# Side-chain changes in a nanobody against a DUF493 family protein

The target, a DUF493 family protein from a Myxococcales bacterium: MTSTPTPPHPRTAPSRDALLAVHDFPGEFIIKVFGPGPEQSDFNTRAAALAREVIRDEARITTRERVTPSGAKVCVTLEMHVLTVEEVEQVYARLYTLRDLLMIL

The starting nanobody: QVQLQESGGGLVQAGGSLRLSCAASGTIDSILMNGWYRQAPGKERELVAGITPQGFTFYADSVKSRFTISRDNAKNTVYLQMNSLKPEDTAVYYCAALDFELMEFGYWGQGTQVTVSS

Modelled complex:
């Protein structure tokens, strides 16, 4: 019988200090959002809509989807040109309201 | 299918440094995140460090400030720089990758031994 520790993936949004240490603003920022696949849910649509509530300029955000081979899960990739660290904070805050969220990277 | 290959382990005196490497091959697009774990004899495997696609890092308290995880995306290689090594860092070190389908670490390397002598 084996056990493994809890995966080291983030459970909360990055702090402002972490964002500023790793990224320049304005600049390119990518968020990957994971949830139930499109045959079981509208998670993909809701995740993209939440990000677009913050990044309202369509030229500054592209969304892409990847579905697991089983179809059970989706990764929504948010490719954003962000003007400020506050925009990123606001996107994370909106995404963490998703009730069926599996993970954000 | 993803294959992970560790290298860089060995014997070092306390206070010394080592750099571990982990090269990834195969269907690397399925890798969501990378991490390093270690297992000392008679103990459970424990988290050491992790790195996200954006470059955010996190560490176990026991290694914070002494160890640094980094990634070279062009080479699909993850590194663990280990400084100020202590005898309690002695363990087999495993590279791990978070799998998209499982949403947990499902890919592991073979392990590389690190031995720190006093």
């Amino acid at each position: 019988m084996t056990s493994t520790p809890t995966p080291p993936h983030p459970r909360t949004a990055p702090s402002r200090d972490a964002l500023l240490a790793v990224h320049d603003f304005p600049g390119e920022f990518i968020i990957k959002v994971f949830g139930p696949g499109p045959e079981q849910s509208d998670f993909n649509t809701r995740a993209a809509a939440l990000a677009r509530e913050v990044i309202r300029d369509e030229a500054r955000i592209t969304t892409r989807e990847r579905v697991t081979p089983s179809g059970a899960k989706v990764c929504v990739t948010l490719e954003m040109h962000v003007l400020t660290v506050e925009e990123v904070e606001q996107v994370y805050a909106r995404l963490y309201t998703l009730r069926d969220l599996l993970m954000i990277l | 299918q993803v294959q992970l290959q560790e290298s860089g382990g060995g014997l070092v005196q306390a206070g010394g440094s080592l750099r571990l490497s982990c090269a990834a091959s195969g269907t690397i697009d399925s890798i969501l995140m990378n991490g390093w774990y270690r297992q000392a004899p008679g103990k459970e495997r424990e988290l050491v460090a992790g790195i996200t696609p954006q470059g955010f890092t996190f560490y176990a308290d026991s290694v914070k400030s002494r160890f640094t995880i980094s990634r070279d995306n062009a080479k699909n290689t993850v590194y663990l720089q280990m400084n100020s090594l202590k005898p309690e860092d002695t363990a087999v070190y495993y590279c791990a990758a978070l799998d998209f389908e499982l949403m947990e670490f499902g890919y592991w390397g073979q392990g590389t031994q690190v031995t720190v002598s006093s």

The site spans target strands bearing Ile30, Lys32, Phe34, Arg66 and Leu105, a loop around Ser70, a helix carrying Ala18 and Val22, and a proline-rich N-terminal stretch. Both chains are numbered sequentially, without an antibody numbering scheme.

Every structure here, and every gain, loss or tie, is a computational estimate rather than a measurement. Each variant alters the running best, initially the starting nanobody, and its changes are discarded unless stated otherwise. Residues belong to the binder unless assigned to the target.

## 1. p.Asp29Tyr/p.Ser30Pro

In CDR1, the Asp29 backbone hydrogen-bonds to target Arg66, which Ser30 only grazes. The predicted effect on target engagement is a reduction. No reliable pose emerges. Proline may restrict the loop unfavorably, but the two changes cannot be separated.

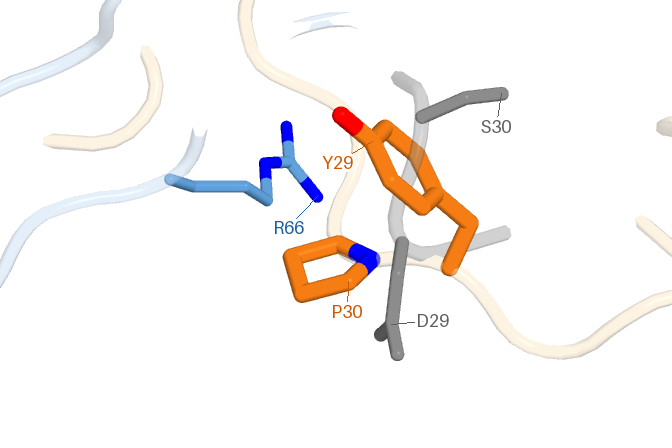
Changes p.Asp29Tyr/p.Ser30Pro beside target Arg66, with old side chains gray, new ones orange and target residues blue. Throughout, dashed lines are the polar contacts of just the one model drawn; the text follows the consensus of the predictions, so the two can differ.

## 2. p.Gly55Ser/p.Phe56Ile

In CDR2, Gly55 brushes target Val22, while Phe56 lies against target Pro14, Ala18, Leu19, Val22, His23 and Phe29. The changes leave predicted affinity about the same. Ser55 stays peripheral and Ile56 keeps only target Pro14, while Met33 gains target Leu105. The contacts do not explain why losing so much packing is tolerated.

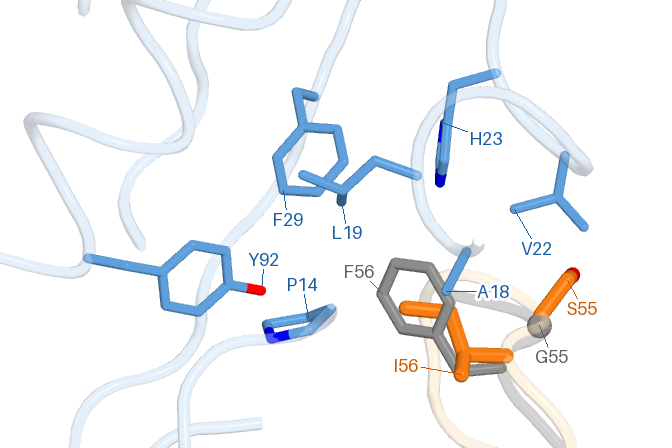
Changes p.Gly55Ser/p.Phe56Ile near target Pro14, Val22 and Phe29.

## 3. p.Asp29Pro/p.Phe56Glu

Asp29 makes its backbone bond to target Arg66, and Phe56 covers the patch around the target helix. Checked computationally, the pair looks like a downgrade. Its placement is uncertain. A carboxylate probably suits that largely nonpolar patch poorly, though the proline may also contribute.

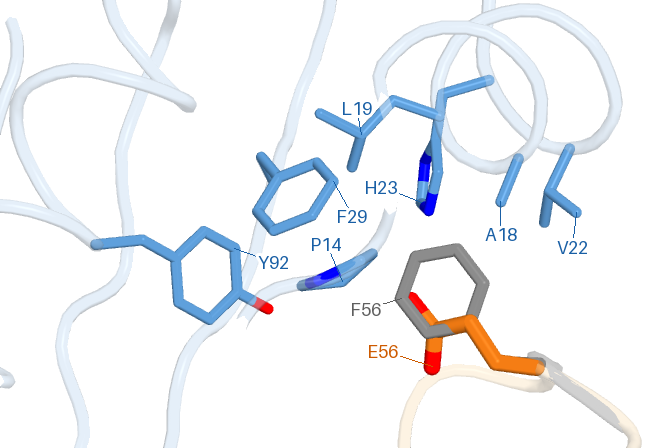
Change p.Phe56Glu among target Pro14, Leu19, Val22 and Phe29.

## 4. p.Met33Ile/p.Met103Leu

Met33 in CDR1 touches target Pro8 and His9; Met103 in CDR3 touches target Phe34, Lys73 and Met103. Together, the changes are predicted to help binding, and the variant becomes the running best.

Ile33 now meets target Leu105. Leu103 keeps target Phe34 and Lys73 and trades target Met103 for target Leu102, while Pro53 gains target Lys32. Branched side chains, less flexible than methionine, may settle against these strands more cheaply, but neither change can be credited alone.

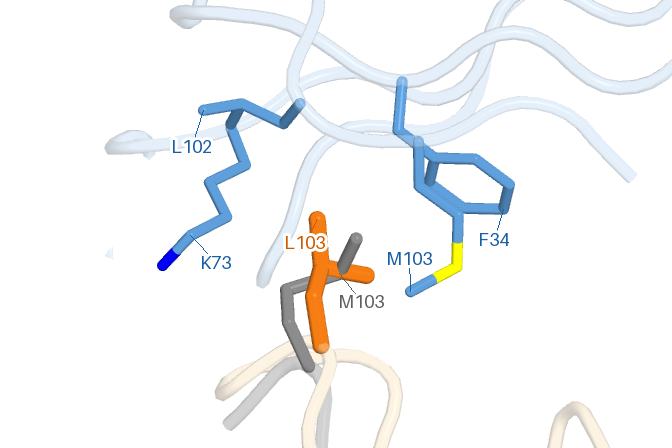
Change p.Met103Leu beside target Phe34, Lys73, Leu102 and Met103.

## 5. p.Leu103Val

Leu103 rests on target Phe34, Lys73 and Leu102. The modelled variant engages the target less strongly than the running best. Val103 loses target Leu102, and the Asp29 bond to target Arg66 disappears. Valine, one carbon shorter, probably lacks the reach needed here.

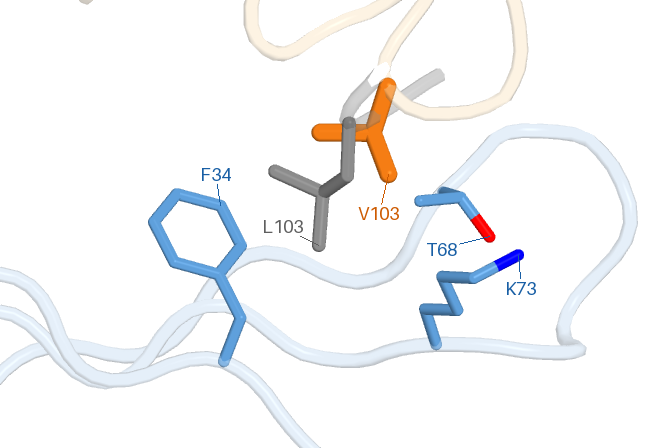
Change p.Leu103Val near target Phe34, Thr68 and Lys73.

## 6. p.Ile33Gln

Ile33 sits against target Leu105. Predicted engagement falls relative to the running best. Gln33 scarcely reaches that leucine, and Pro53 and Gln54 lose packing on target Lys32 and Ile30, respectively. A polar amide is probably a poor partner for this hydrocarbon surface.

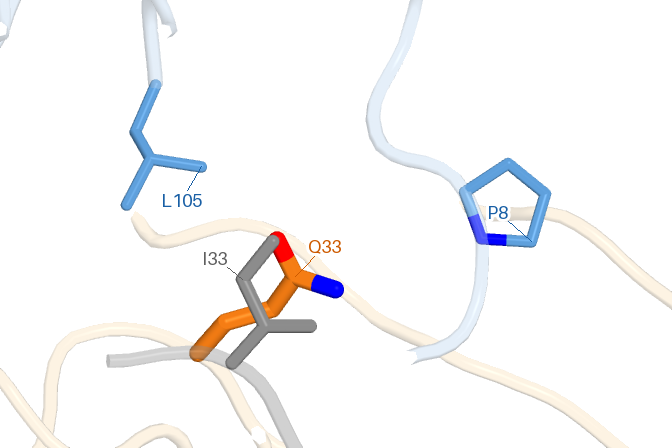
Change p.Ile33Gln near target Pro8 and Leu105.

## 7. p.Leu102Phe

Leu102 in CDR3 makes only glancing contact with target Lys73. The change decreases predicted affinity. Phe102 is equally marginal, and Pro53 loses target Lys32. The ring adds bulk without finding a partner, but the local contacts offer no clear cause for the decline.

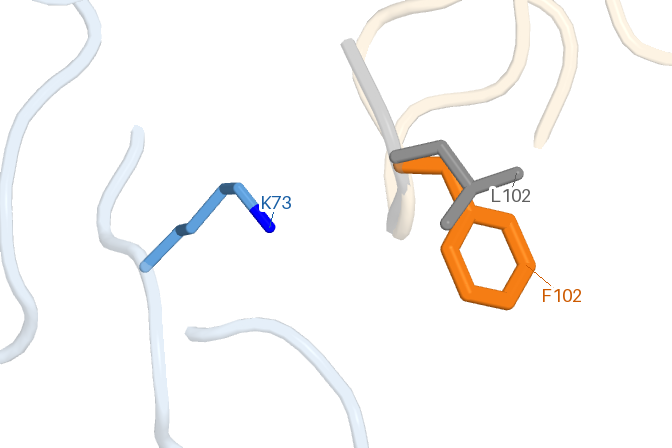
Change p.Leu102Phe beside target Lys73.

## 8. p.Phe58Tyr/p.Phe100Leu/p.Phe105Tyr

Phe58 in CDR2 skims target Pro8. In CDR3, Phe100 contacts target Phe34, Arg66, Val67, Thr68 and Cys75, and Phe105 contacts target Pro7. In the calculation, this combination is a large downgrade.

Tyr58 settles on target Pro8, but Leu100 retains only target Phe34 and Tyr105 has no lasting partner. Lost packing at position 100 is a plausible cause, though not isolated here.

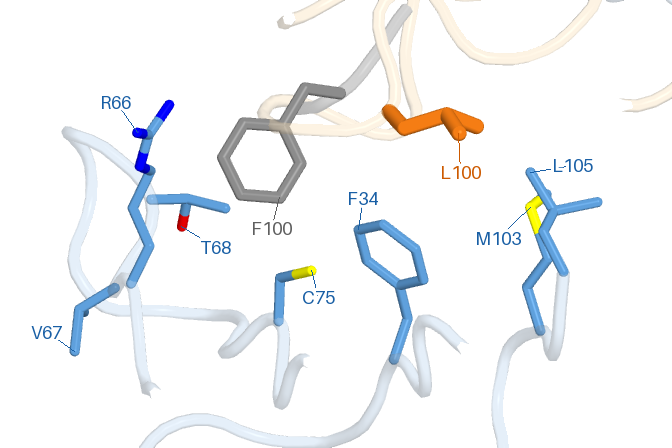
Change p.Phe100Leu near target Phe34, Arg66, Thr68 and Cys75.

## 9. p.Phe56Val/p.Phe100Ile/p.Phe105Asn

In the running best, Phe56 touches target Pro14 and Val22, Phe100 the surface around target Phe34, and Phe105 target Pro7. Replacing all three is expected to hurt binding badly. No dependable pose is found, perhaps because smaller side chains withdraw packing from separate patches at once.

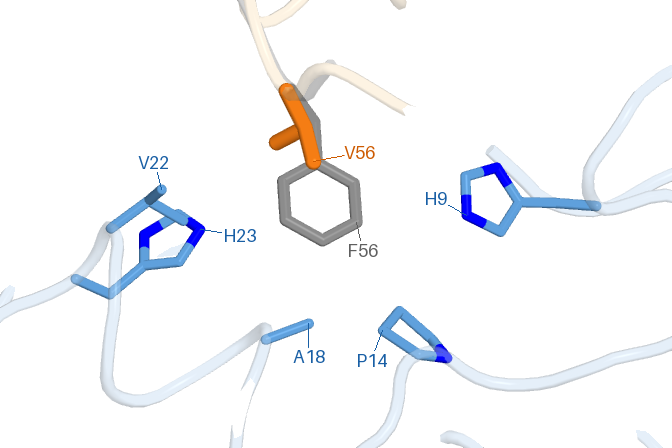
Change p.Phe56Val near target Pro14, Ala18 and Val22.

## 10. p.Ser30Met/p.Leu32Ile/p.Leu98Arg

Leu32 in CDR1 leans on target Phe34. Ser30 and CDR3's Leu98 lightly touch target Arg66 and Met103, respectively. The variant is predicted to engage far less strongly than the running best. It has no trustworthy pose. A long, charged arginine may fit poorly beside target Met103, but the cause remains unresolved.

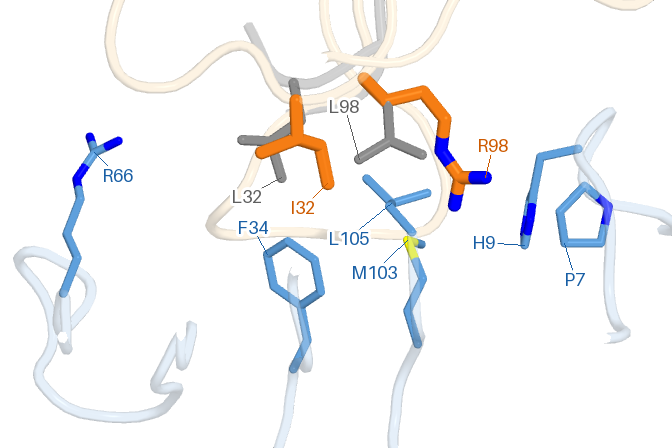
Changes p.Leu32Ile/p.Leu98Arg near target Phe34, Arg66 and Met103.

## 11. p.Glu101Thr

Glu101 in CDR3 lies on target Thr68 and hydrogen-bonds to both the side chain and backbone of target Ser70; its own backbone bonds to target Lys73. The computed effect is reduced engagement. Thr101 makes none of these bonds and simply touches target Pro69. Its short side chain probably cannot reproduce glutamate's hold on the loop.

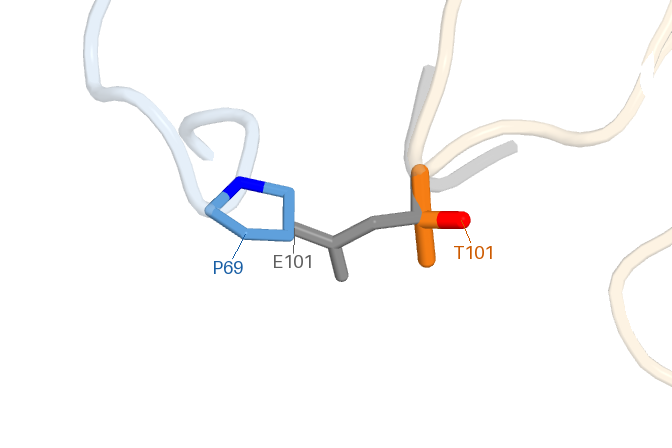
Change p.Glu101Thr beside target Pro69.

## 12. p.Phe56Leu/p.Leu103Gly

Phe56 meets target Pro14 and Val22; Leu103 meets target Phe34, Lys73 and Leu102. The changes sharply decrease predicted affinity, leaving no well-defined pose. Glycine removes the side chain that valine only shortened and may loosen CDR3, although Leu56 could share responsibility.

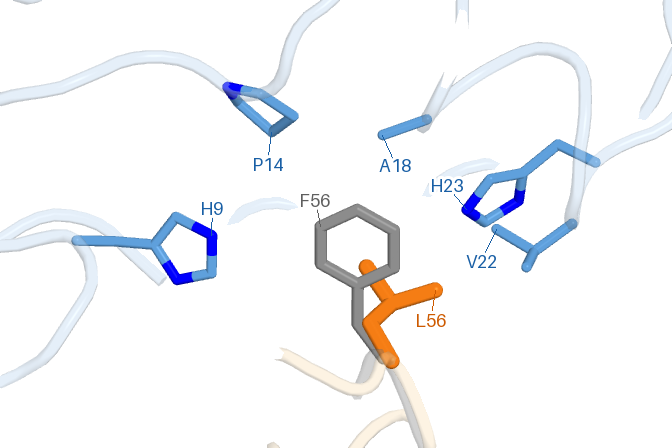
Change p.Phe56Leu near target Pro14, Val22 and His23.

## 13. p.Phe100Leu

Phe100 spans target Phe34, Arg66, Val67, Thr68 and Cys75. Modelled alone, this change amounts to a large downgrade. The binder cannot be placed with confidence. Leucine is also hydrophobic, so the ring's size and flat shape are probably what this surface requires.

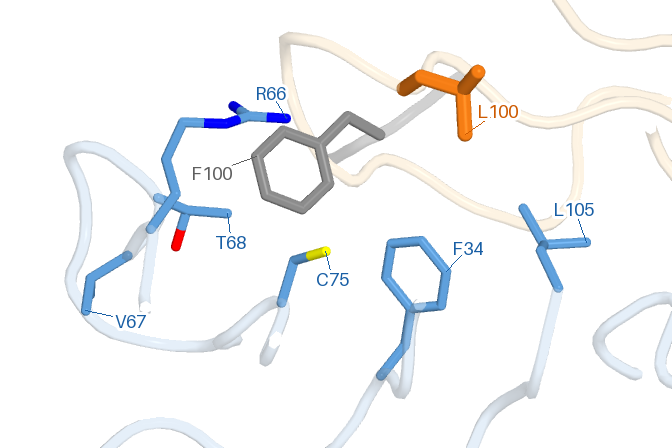
Change p.Phe100Leu among target Phe34, Arg66, Val67 and Cys75.

## 14. p.Phe100Pro/p.Glu101Asn/p.Leu102Val

These consecutive CDR3 residues supply the ring beside target Phe34, the bonds to target Ser70 and a faint contact with target Lys73. Changing them together is predicted to hurt binding greatly.

The pose shifts. Pro100 makes only weak contacts, Asn101 bonds to target Lys32, and Val102 touches target Pro69. The new contacts apparently cannot replace the ring and the original hydrogen bonds.

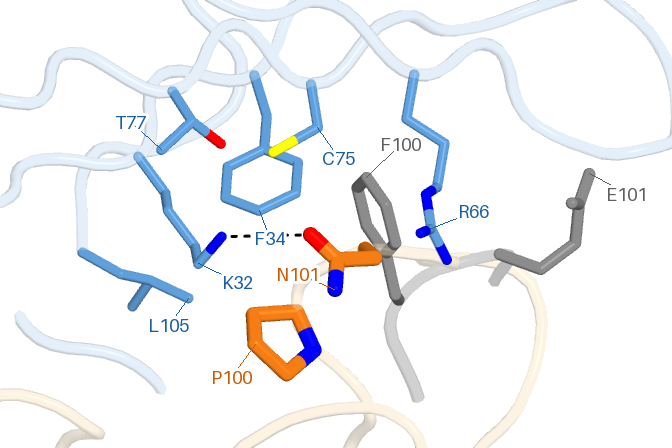
Changes p.Phe100Pro/p.Glu101Asn near target Lys32, Phe34 and Arg66.

## 15. p.Ser30Asp/p.Phe58His/p.Glu101Asp

Ser30 and Phe58 graze target Arg66 and Pro8, respectively, while Glu101 holds the target's Ser70 loop. Predicted engagement is weaker than for the running best.

Asp30 forms a salt bridge with target Arg66, His58 contacts target Pro8, and Asp101 bonds to target Thr68, Ser70 and Lys73. However, the bond to the target Ser70 backbone is gone, as is Phe100's contact with target Val67. The shorter acid may hold CDR3 less favorably, though its effect is not isolated.

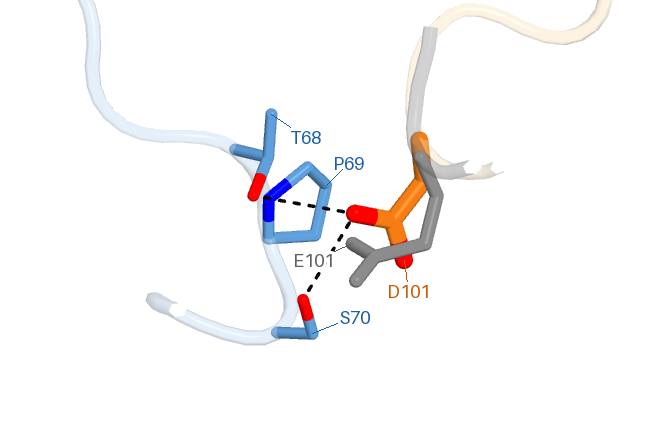
Change p.Glu101Asp beside target Thr68, Pro69 and Ser70.

## 16. p.Pro53Phe

Pro53 in CDR2 rests against target Lys32 and Leu105. The modelled effect is a large improvement in engagement, and this variant becomes the running best.

Phe53 keeps both partners and adds target Ile30, while Leu32 gains target Lys32 and Leu105. The larger ring probably covers more of the nonpolar strand surface, including the lysine's hydrocarbon stem. The gain comes despite losing the Asp29 bond to target Arg66.

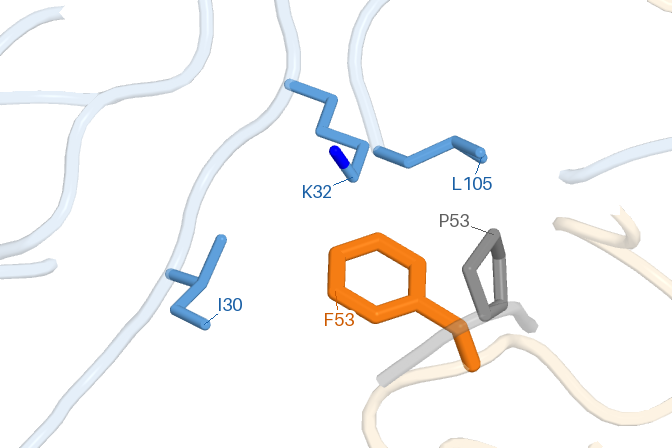
Change p.Pro53Phe beside target Ile30, Lys32 and Leu105.

## 17. p.Phe56Leu

Phe56 now contacts target Pro14, Ala18, Leu19, Val22 and Phe29. The change lowers predicted affinity. Leu56 loses target Leu19 and Phe29, suggesting that the ring fills this patch better. Size cannot be the whole explanation, since isoleucine was tolerated alongside Ser55 in variant 2.

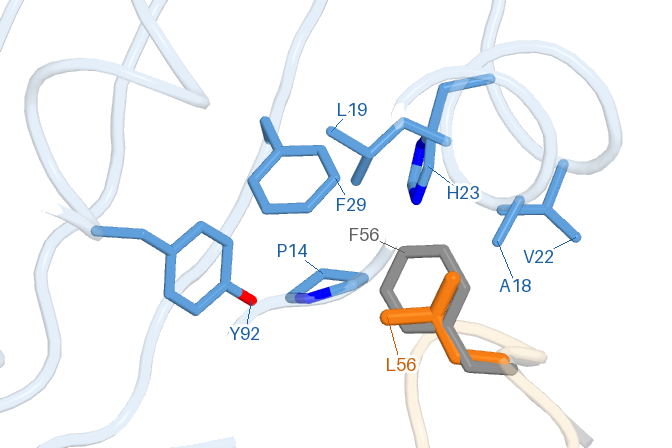
Change p.Phe56Leu among target Ala18, Leu19, Val22 and Phe29.

## 18. p.Gly55Glu/p.Thr57Gly/p.Leu98Ser

Gly55 brushes target Val22, Thr57 in CDR2 has no regular partner, and Leu98 touches target Met103. Computationally, the combination comes out about even.

Glu55 remains peripheral, and neither Gly57 nor Ser98 holds a contact. Elsewhere, Ser30 gains a hydrogen bond to target Arg66 and Glu101 a salt bridge with target Lys73. These may offset the lost packing, or the changed positions may matter little.

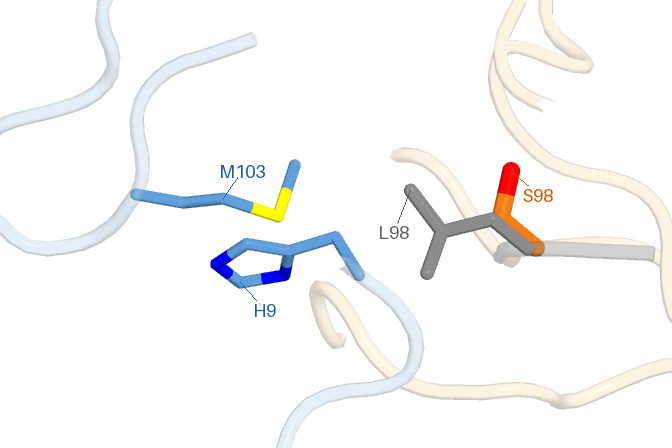
Change p.Leu98Ser near target His9 and Met103.

## 19. p.Ser30Asp/p.Leu32Glu/p.Phe58Tyr

Ser30 skims target Arg66, Leu32 lies on target Lys32, Phe34 and Leu105, and Phe58 touches target His9 and Pro10. The changes are predicted to help binding and are carried forward.

Glu32 preserves leucine's packing partners while forming salt bridges with target Lys32 and Arg66. Asp30 also pairs with target Lys32, whereas Tyr58 makes no persistent contact. Charge complementarity probably explains the gain, although no single change is isolated.

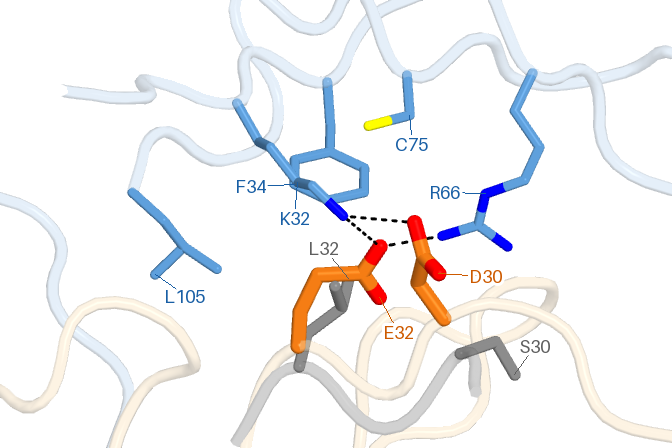
Changes p.Ser30Asp/p.Leu32Glu near target Lys32, Phe34 and Arg66.

## What this target wants from a binder

The best design overall is variant 19: QVQLQESGGGLVQAGGSLRLSCAASGTIDDIEINGWYRQAPGKERELVAGITFQGFTYYADSVKSRFTISRDNAKNTVYLQMNSLKPEDTAVYYCAALDFELLEFGYWGQGTQVTVSS

It combines the changes of variants 4, 16 and 19. Its predicted binding is far better than that of the starting nanobody, and its interface is modelled with confidence.

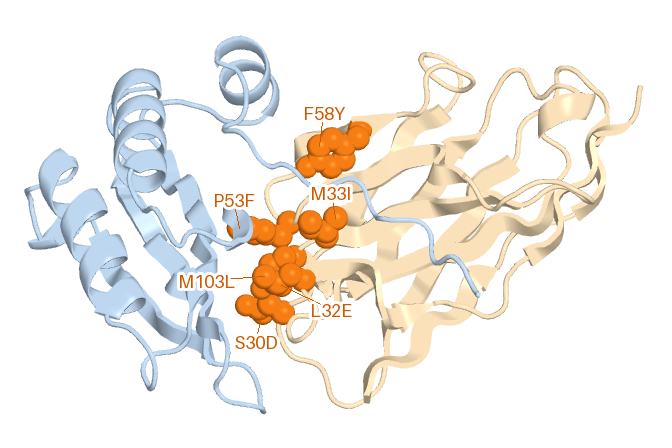
The final complex, with the target pale blue, the binder pale orange and side chains that differ from the start as orange spheres.

The predictions favor aromatic rings on three patches: Phe100 beside target Phe34 and Cys75, Phe53 over target Ile30, Lys32 and Leu105, and, less strictly, Phe56 against the target helix. Between them, they favor Ile33 on target Leu105 and Leu103 reaching to target Leu102.

The preferred polar contacts are Glu101 bonding to the target's Ser70 loop and, as part of a combined change, Asp30 and Glu32 facing the positive charges of target Lys32 and Arg66. Positions 55, 57 and 98 appear more permissive, at least in some combinations.

The predictions argue against shrinking the side chains at 100, 101 or 103, placing leucine at 56 or a polar amide at 33, and adding a ring at 102, where it finds nothing new to cover.